Researcher: The target is a putative pre-16S rRNA nuclease from Bacillota: MEKRIIAFDIGDKRVGVAVSDPFNTFALPASTFFRTKNAEEDAEKLAALAREKEAGLIVCGLPFNFDGSESAQTIKTKKFAQLLEARTELPVVFEDERFTTMEAERVLISGGVRRENRKQSIDSIAASYILEGYLNKRNKGANQ

The starting nanobody, numbered sequentially along its chain: EVQLVESGGGLVQAGGSLRLSCVASGIDIKDHVMAWYRQPPGNERDWVATIFRAWIRYADSVKGRFTVSRDNAKNTLYLQMNSLEPEDTATYYCWDFDTDIWGQGTLVTVSS

A model of the two together, with the target as the first chain:
């Protein structure tokens, strides 16, 4: 089995987590991590999760402004990704995450999931869309 | 102890339908990410469909023909397969992502 790919949708209060399937062809929503006030502690816990999932690559979403420019959140995400890279010694790549949260919420609403229950699923589903984007690009290159 | 047991496979003519079941024991699958895979003879396992609560995804090759669903009261995952083609011939596996447990598979053979 190849090493898995883990993706993070890094927010201020929560991190959505997705992991590739055993064959690295499809993205699976994994969990939601609730952040603390200590980014070093958060990074260590997420690094432990990456090791538990036997990941060989980390994909992080970058929350650009809708016009594609960097935001304050973009900068925060890059800084947190540096902590992850240091703690895991794994390569970190970035994917554009514009619109992934809205799409995740739309799907859950159309499926009748109540508002109070969507919070637990939205972040991991949004993270799976980030990972899907990476996998689609990787698989196009692999056709070469 | 966690177990997944598939059933419902068999021989069916092209254009026919089958419903596969995957009964889980030792876990409650309500909030798990569950998937169906299939392994055609002499080939690798291919992803078929994934379900996580109301979030459902399908492989392009089965969209519109297959439907995944879950009955939480019976702790059972289903795959309804319609308009079957000979290319759907495979052993179908149920997989629970949260526990990384596979079922033993159920064989589906579609004759032309």

Modeller: All structures and binding effects here come from computation, not measurement.

Researcher: What is the expected binding outcome of R53I/F97L in the nanobody?

Modeller: Probably improved binding, and this becomes the baseline. In CDR2, R53 hydrogen-bonds to the target's Q120, S121 and N117 backbone, whereas isoleucine only grazes V113 and S121. In CDR3, leucine keeps phenylalanine's hydrophobic contacts with target V19, L28 and A30. Elsewhere, binder D100 gains a salt bridge to target R4, while several CDR2 contacts with target F26 disappear. The arginine's hydrogen bonds seem dispensable, but this step cannot credit either substitution alone.

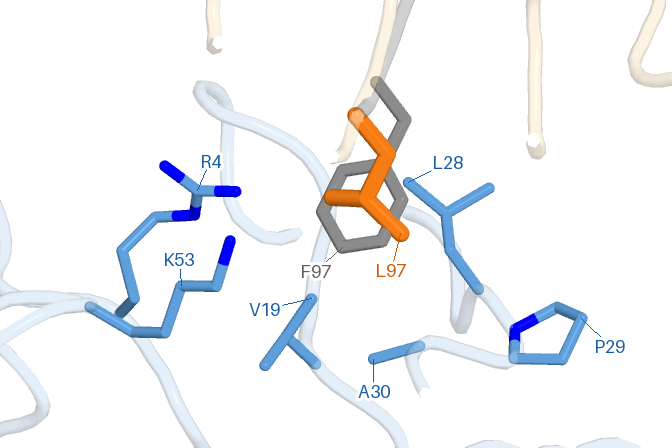
F97L, with the old side chain in gray, the new one in orange and target residues, including V19, L28 and A30, in blue. In every panel, a dashed line is a polar contact in that particular model; the text counts only contacts that most of the models share.

Researcher: Give me a verdict on F52W: tighter, looser or the same?

Modeller: Much looser, by prediction. F52 in CDR2 lies against the target's P29, S121 and I125, bridging a strand and a helix. Tryptophan keeps these and adds S124, but binder V33 loses target L28. The larger ring may push neighbouring parts of the binder out of place.

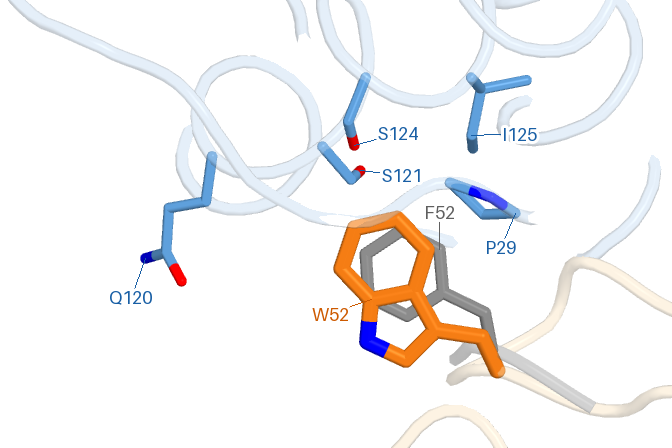
F52W beside target P29, S121, S124 and I125.

Researcher: Does F52I retain, exceed or fall short of the baseline's binding?

Modeller: It is predicted to fall far short. The variant has no reliable bound arrangement, so I cannot describe its contacts. Isoleucine is hydrophobic too, but its branched shape may be a poor replacement for a flat ring against target P29 and I125.

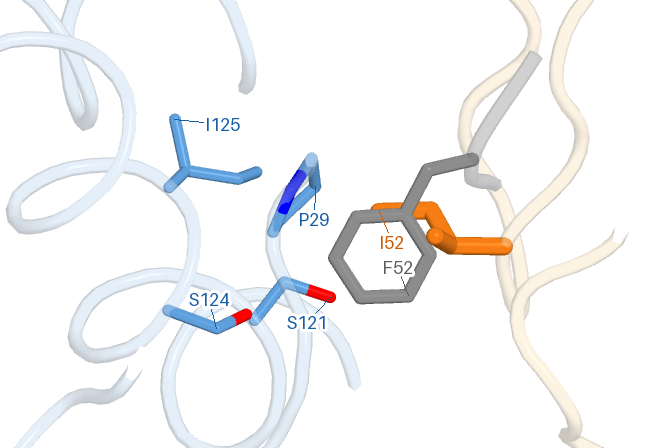
F52I beside target P29, S121 and I125.

Researcher: Could A54P weaken the interaction?

Modeller: Yes, it likely weakens it greatly. A54 in CDR2 rests against G111 in a target helix, while proline meets V113 instead. Binder residues 97 and 98 gain backbone hydrogen bonds to target K53, but binder V33, Y37 and F52 each lose a contact. Proline restricts the backbone and may reshape the loop.

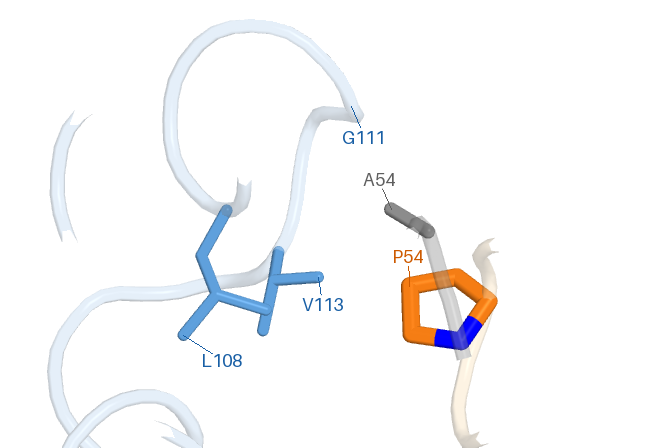
A54P near target L108, G111 and V113.

Researcher: Does F52H impair binding?

Modeller: No, predicted binding improves, and the baseline now includes H52. Histidine keeps target P29 and I125 but releases S121. Binder A54 shifts from target G111 to L108, and binder L97 and D98 gain backbone hydrogen bonds to target K53, although T50 and W55 each lose a contact. Given the tryptophan and isoleucine results, I infer that this position suits a compact, flat ring.

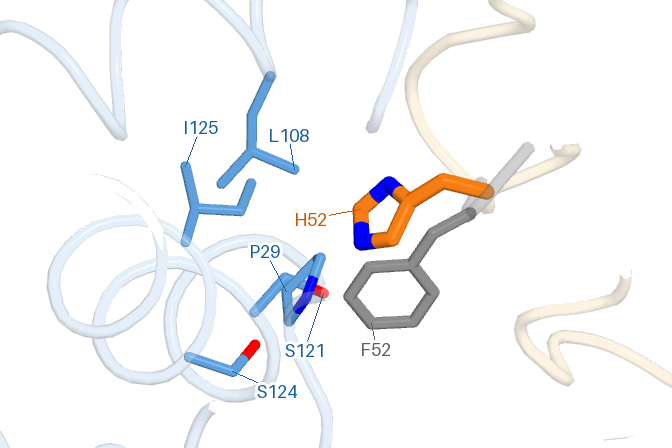
F52H beside target P29, S121 and I125.

Researcher: Is binding lower or higher after A54G?

Modeller: Much lower, as modelled. Alanine's methyl group sits against target L108, whereas glycine only brushes L108, G111 and V113. Contacts gained by binder T50, W55 and L97 do not compensate. Removing the methyl probably costs a snug hydrophobic contact and makes the loop more flexible.

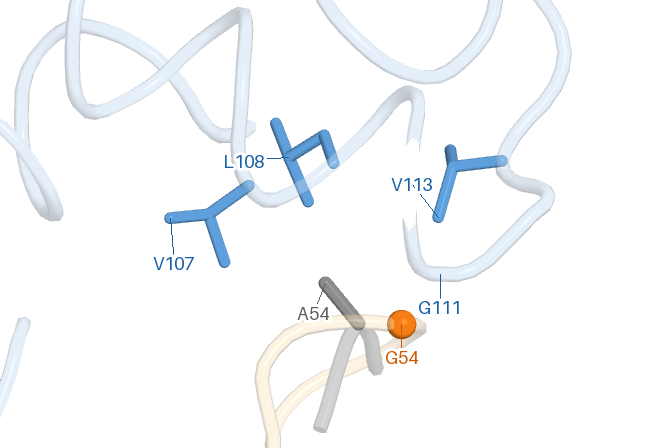
A54G near target L108, G111 and V113.

Researcher: What should we expect from L97F?

Modeller: Probably greatly diminished binding. Restoring phenylalanine keeps target L28 and A30 and adds V19. However, the backbone hydrogen bonds from binder residues 97 and 98 to target K53 vanish, as does the salt bridge from binder D100 to that lysine. A new salt bridge between binder R57 and target E132 does not make up for it. Leucine may let CDR3 settle where it can reach K53.

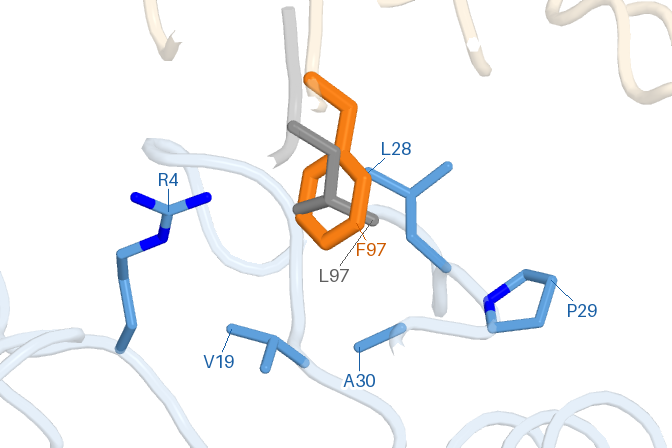
L97F against target V19, L28 and A30.

Researcher: Is T50F/I53W tighter, looser or the same?

Modeller: Far looser, according to the prediction. Both CDR2 residues make only glancing contacts beforehand. F50 now covers target F26, L28 and P29, and W53 reaches target N117 and Q120, but binder A54 loses target L108. Two bulky rings may displace the loop despite the added contacts, though I cannot separate their effects.

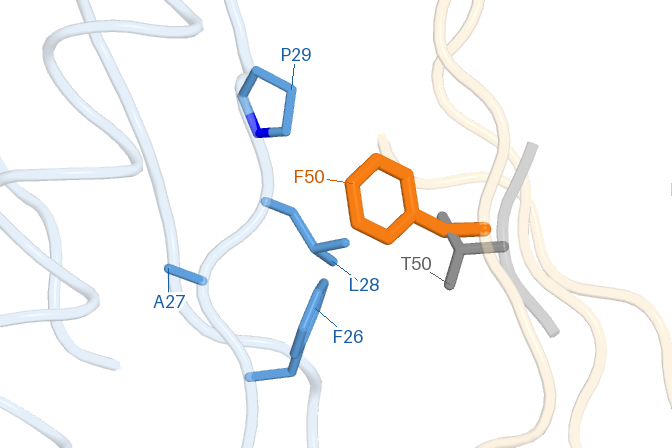
T50F beside target F26, L28 and P29.

Researcher: How does V33I compare with the baseline?

Modeller: Its computed binding falls far short. V33 in CDR1 only skims target P29, and with isoleucine no dependable complex emerges. There may be little room for an extra carbon, but that light contact does not explain so large a loss.

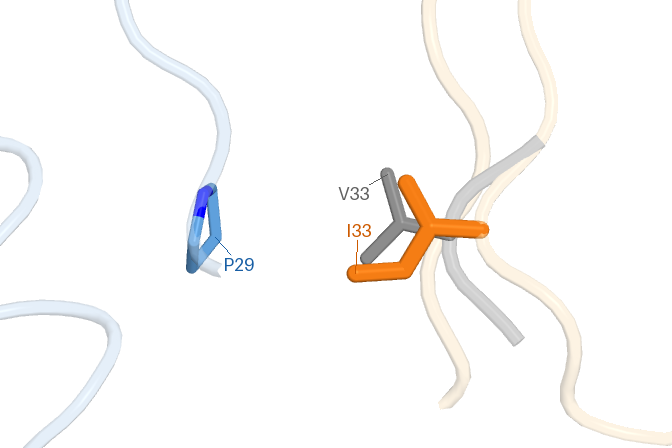
V33I near target P29.

Researcher: Could D100T weaken the interaction?

Modeller: Yes, a large loss is likely. D100 in CDR3 forms salt bridges with two positively charged target residues, R4 on a strand and K53 on a helix. Neutral threonine hardly reaches either, which suggests that the negative charge helps anchor this loop.

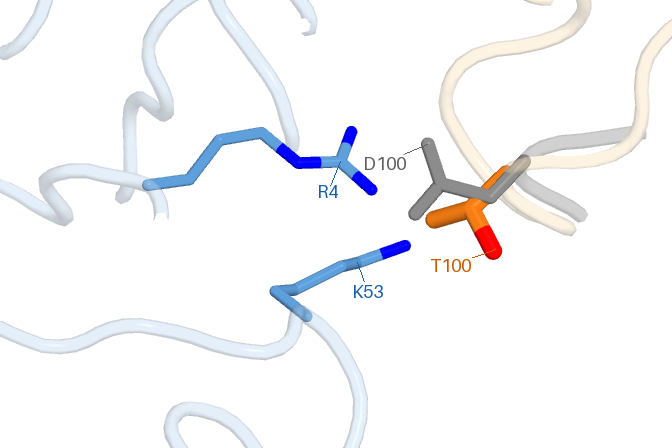
D100T near target R4 and K53.

Researcher: Does L97K impair binding?

Modeller: Yes, severely, in the prediction. Leucine lies on target L28 and A30, with its backbone bonded to target K53, while the lysine variant finds no convincing placement. A positive charge is probably unwelcome on a hydrophobic patch close to the target's own R4 and K53.

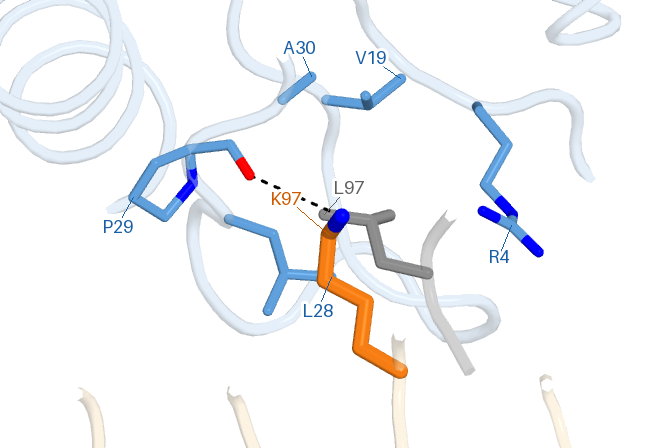
L97K near target R4, V19, L28 and A30.

Researcher: Is binding lower or higher after A54Q/L97I?

Modeller: It is expected to be much lower. No trustworthy arrangement replaces the one with A54 on target L108 and L97 on target L28 and A30. Glutamine is longer and more polar than alanine, and isoleucine branches closer to the backbone than leucine. Either change, or both, could spoil the fit.

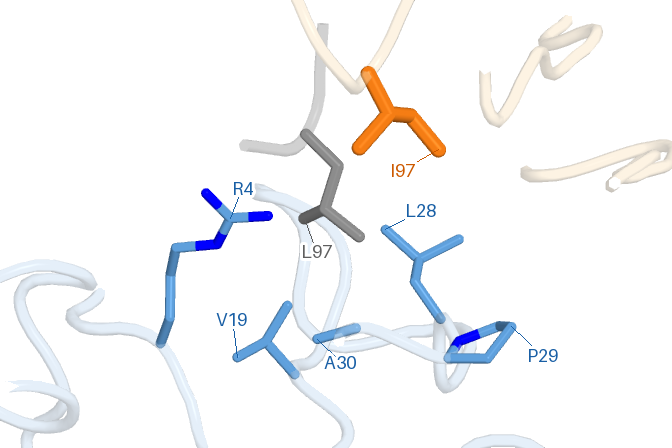
L97I near target V19, L28 and A30.

Researcher: What is the expected outcome of T50K?

Modeller: Probably improved binding, so K50 joins the baseline. Threonine at this CDR2 position scarcely touches target L28, whereas lysine reaches F26 in a target loop. Its long carbon chain can lie along the aromatic ring, and its positive charge may interact favorably with the ring's face.

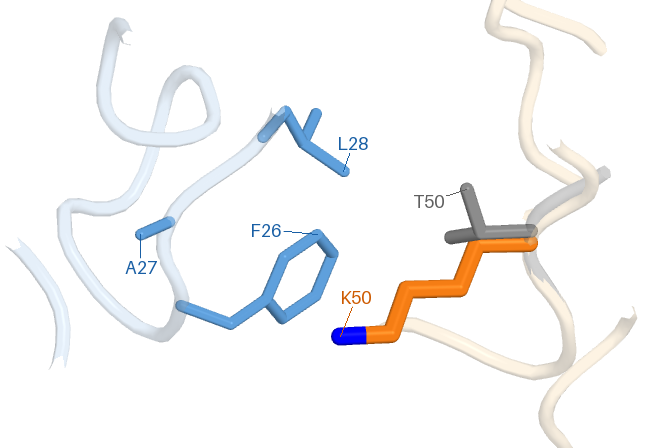
T50K beside target F26 and L28.

Researcher: What is your verdict on K50T/D98N?

Modeller: Predicted binding is much looser. Returning to threonine trades the contact with target F26 for a faint one with L28. In CDR3, N98 keeps the backbone hydrogen bond to target K53 but lacks aspartate's negative charge. The reversal undoes the previous gain, and weaker attraction to that lysine may add to the loss.

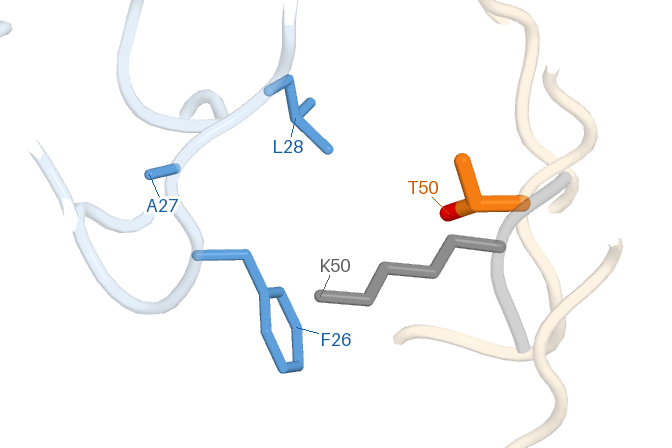
K50T beside target F26 and L28.

Researcher: Does A54M retain, exceed or fall short of the baseline's binding?

Modeller: It falls far short in the model. Alanine now nestles against target V107 and L108, and methionine yields no credible bound structure. With glycine and proline also faring badly, this position seems to need a small side chain on an ordinary backbone.

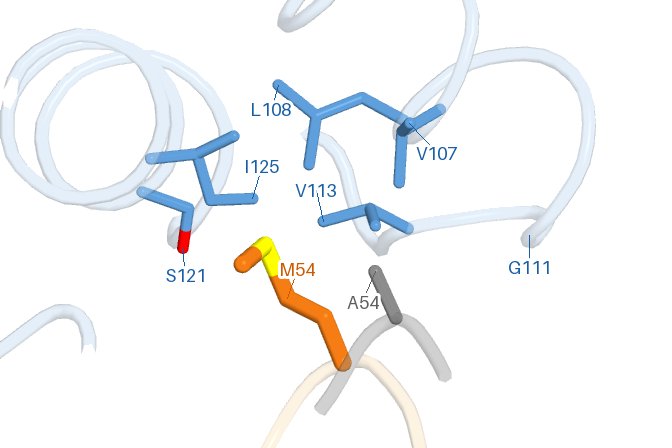
A54M near target V107, L108, G111 and V113.

Researcher: Could K50E weaken the interaction?

Modeller: Yes, it likely does. Glutamate loses target F26 and only grazes L28, much as threonine does. Binder W55 gains target V107 and I125, but binder V33 loses target L28. A shorter, negatively charged side chain probably suits the face of F26 less well than lysine.

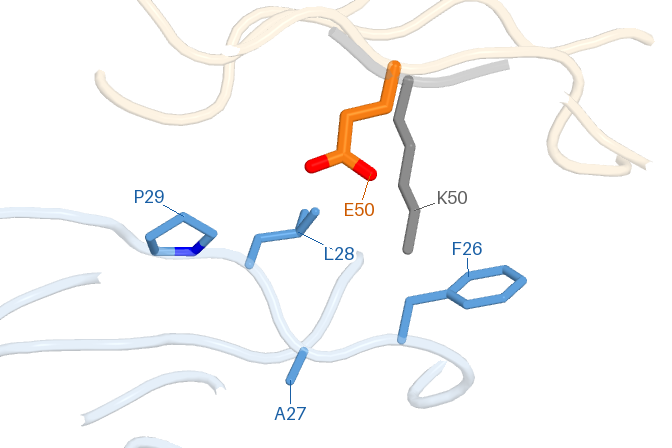
K50E beside target F26 and L28.

Researcher: Which design is best overall?

Modeller: The one carrying T50K/F52H/R53I/F97L, which has a confidently modelled interface and is predicted to bind far better than the starting nanobody: EVQLVESGGGLVQAGGSLRLSCVASGIDIKDHVMAWYRQPPGNERDWVAKIHIAWIRYADSVKGRFTVSRDNAKNTLYLQMNSLEPEDTATYYCWDLDTDIWGQGTLVTVSS

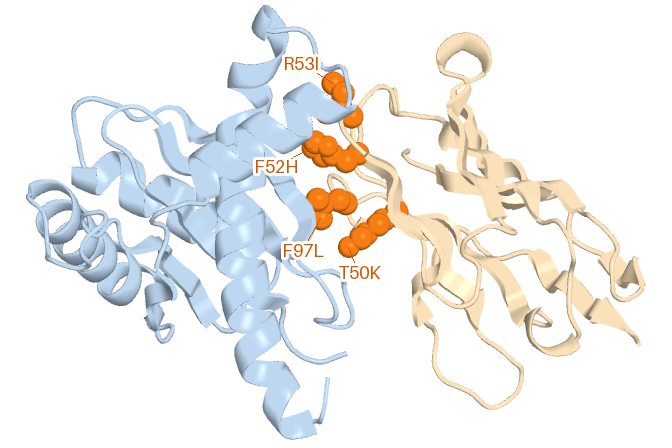
The final complex, with the target in pale blue, the binder in pale orange and the side chains that differ from the start as orange spheres.

Researcher: What does this target want from a binder?

Modeller: The predictions favor close coverage of the largely hydrophobic stretch from target P22 to A30. Binder Y37, R45, W47, W95 and W102 cover P22, F23, F26 and L28 between them, with Y37 also hydrogen-bonding to target D21. Binder W55 rests on target P29. No step tests these residues.

In CDR2, the predictions favor lysine at 50 for target F26, a compact ring at 52 for P29 and I125, and alanine at 54 for V107 and L108. Isoleucine at 53 meets target V113, though its own contribution is not isolated. In CDR3, they favor leucine at 97 on target L28 and A30, and aspartate at 100 for R4 and K53. Aspartate at 98 is worth keeping on less direct evidence.

They disfavor extra bulk at binder positions 33, 52, 54 and 97, isoleucine at 52, glycine or proline at 54, a positive charge at 97, a negative charge at 50, and loss of the charge at 100. Larger side chains that add local contacts repeatedly fare worse in these models, apparently because they disturb contacts elsewhere.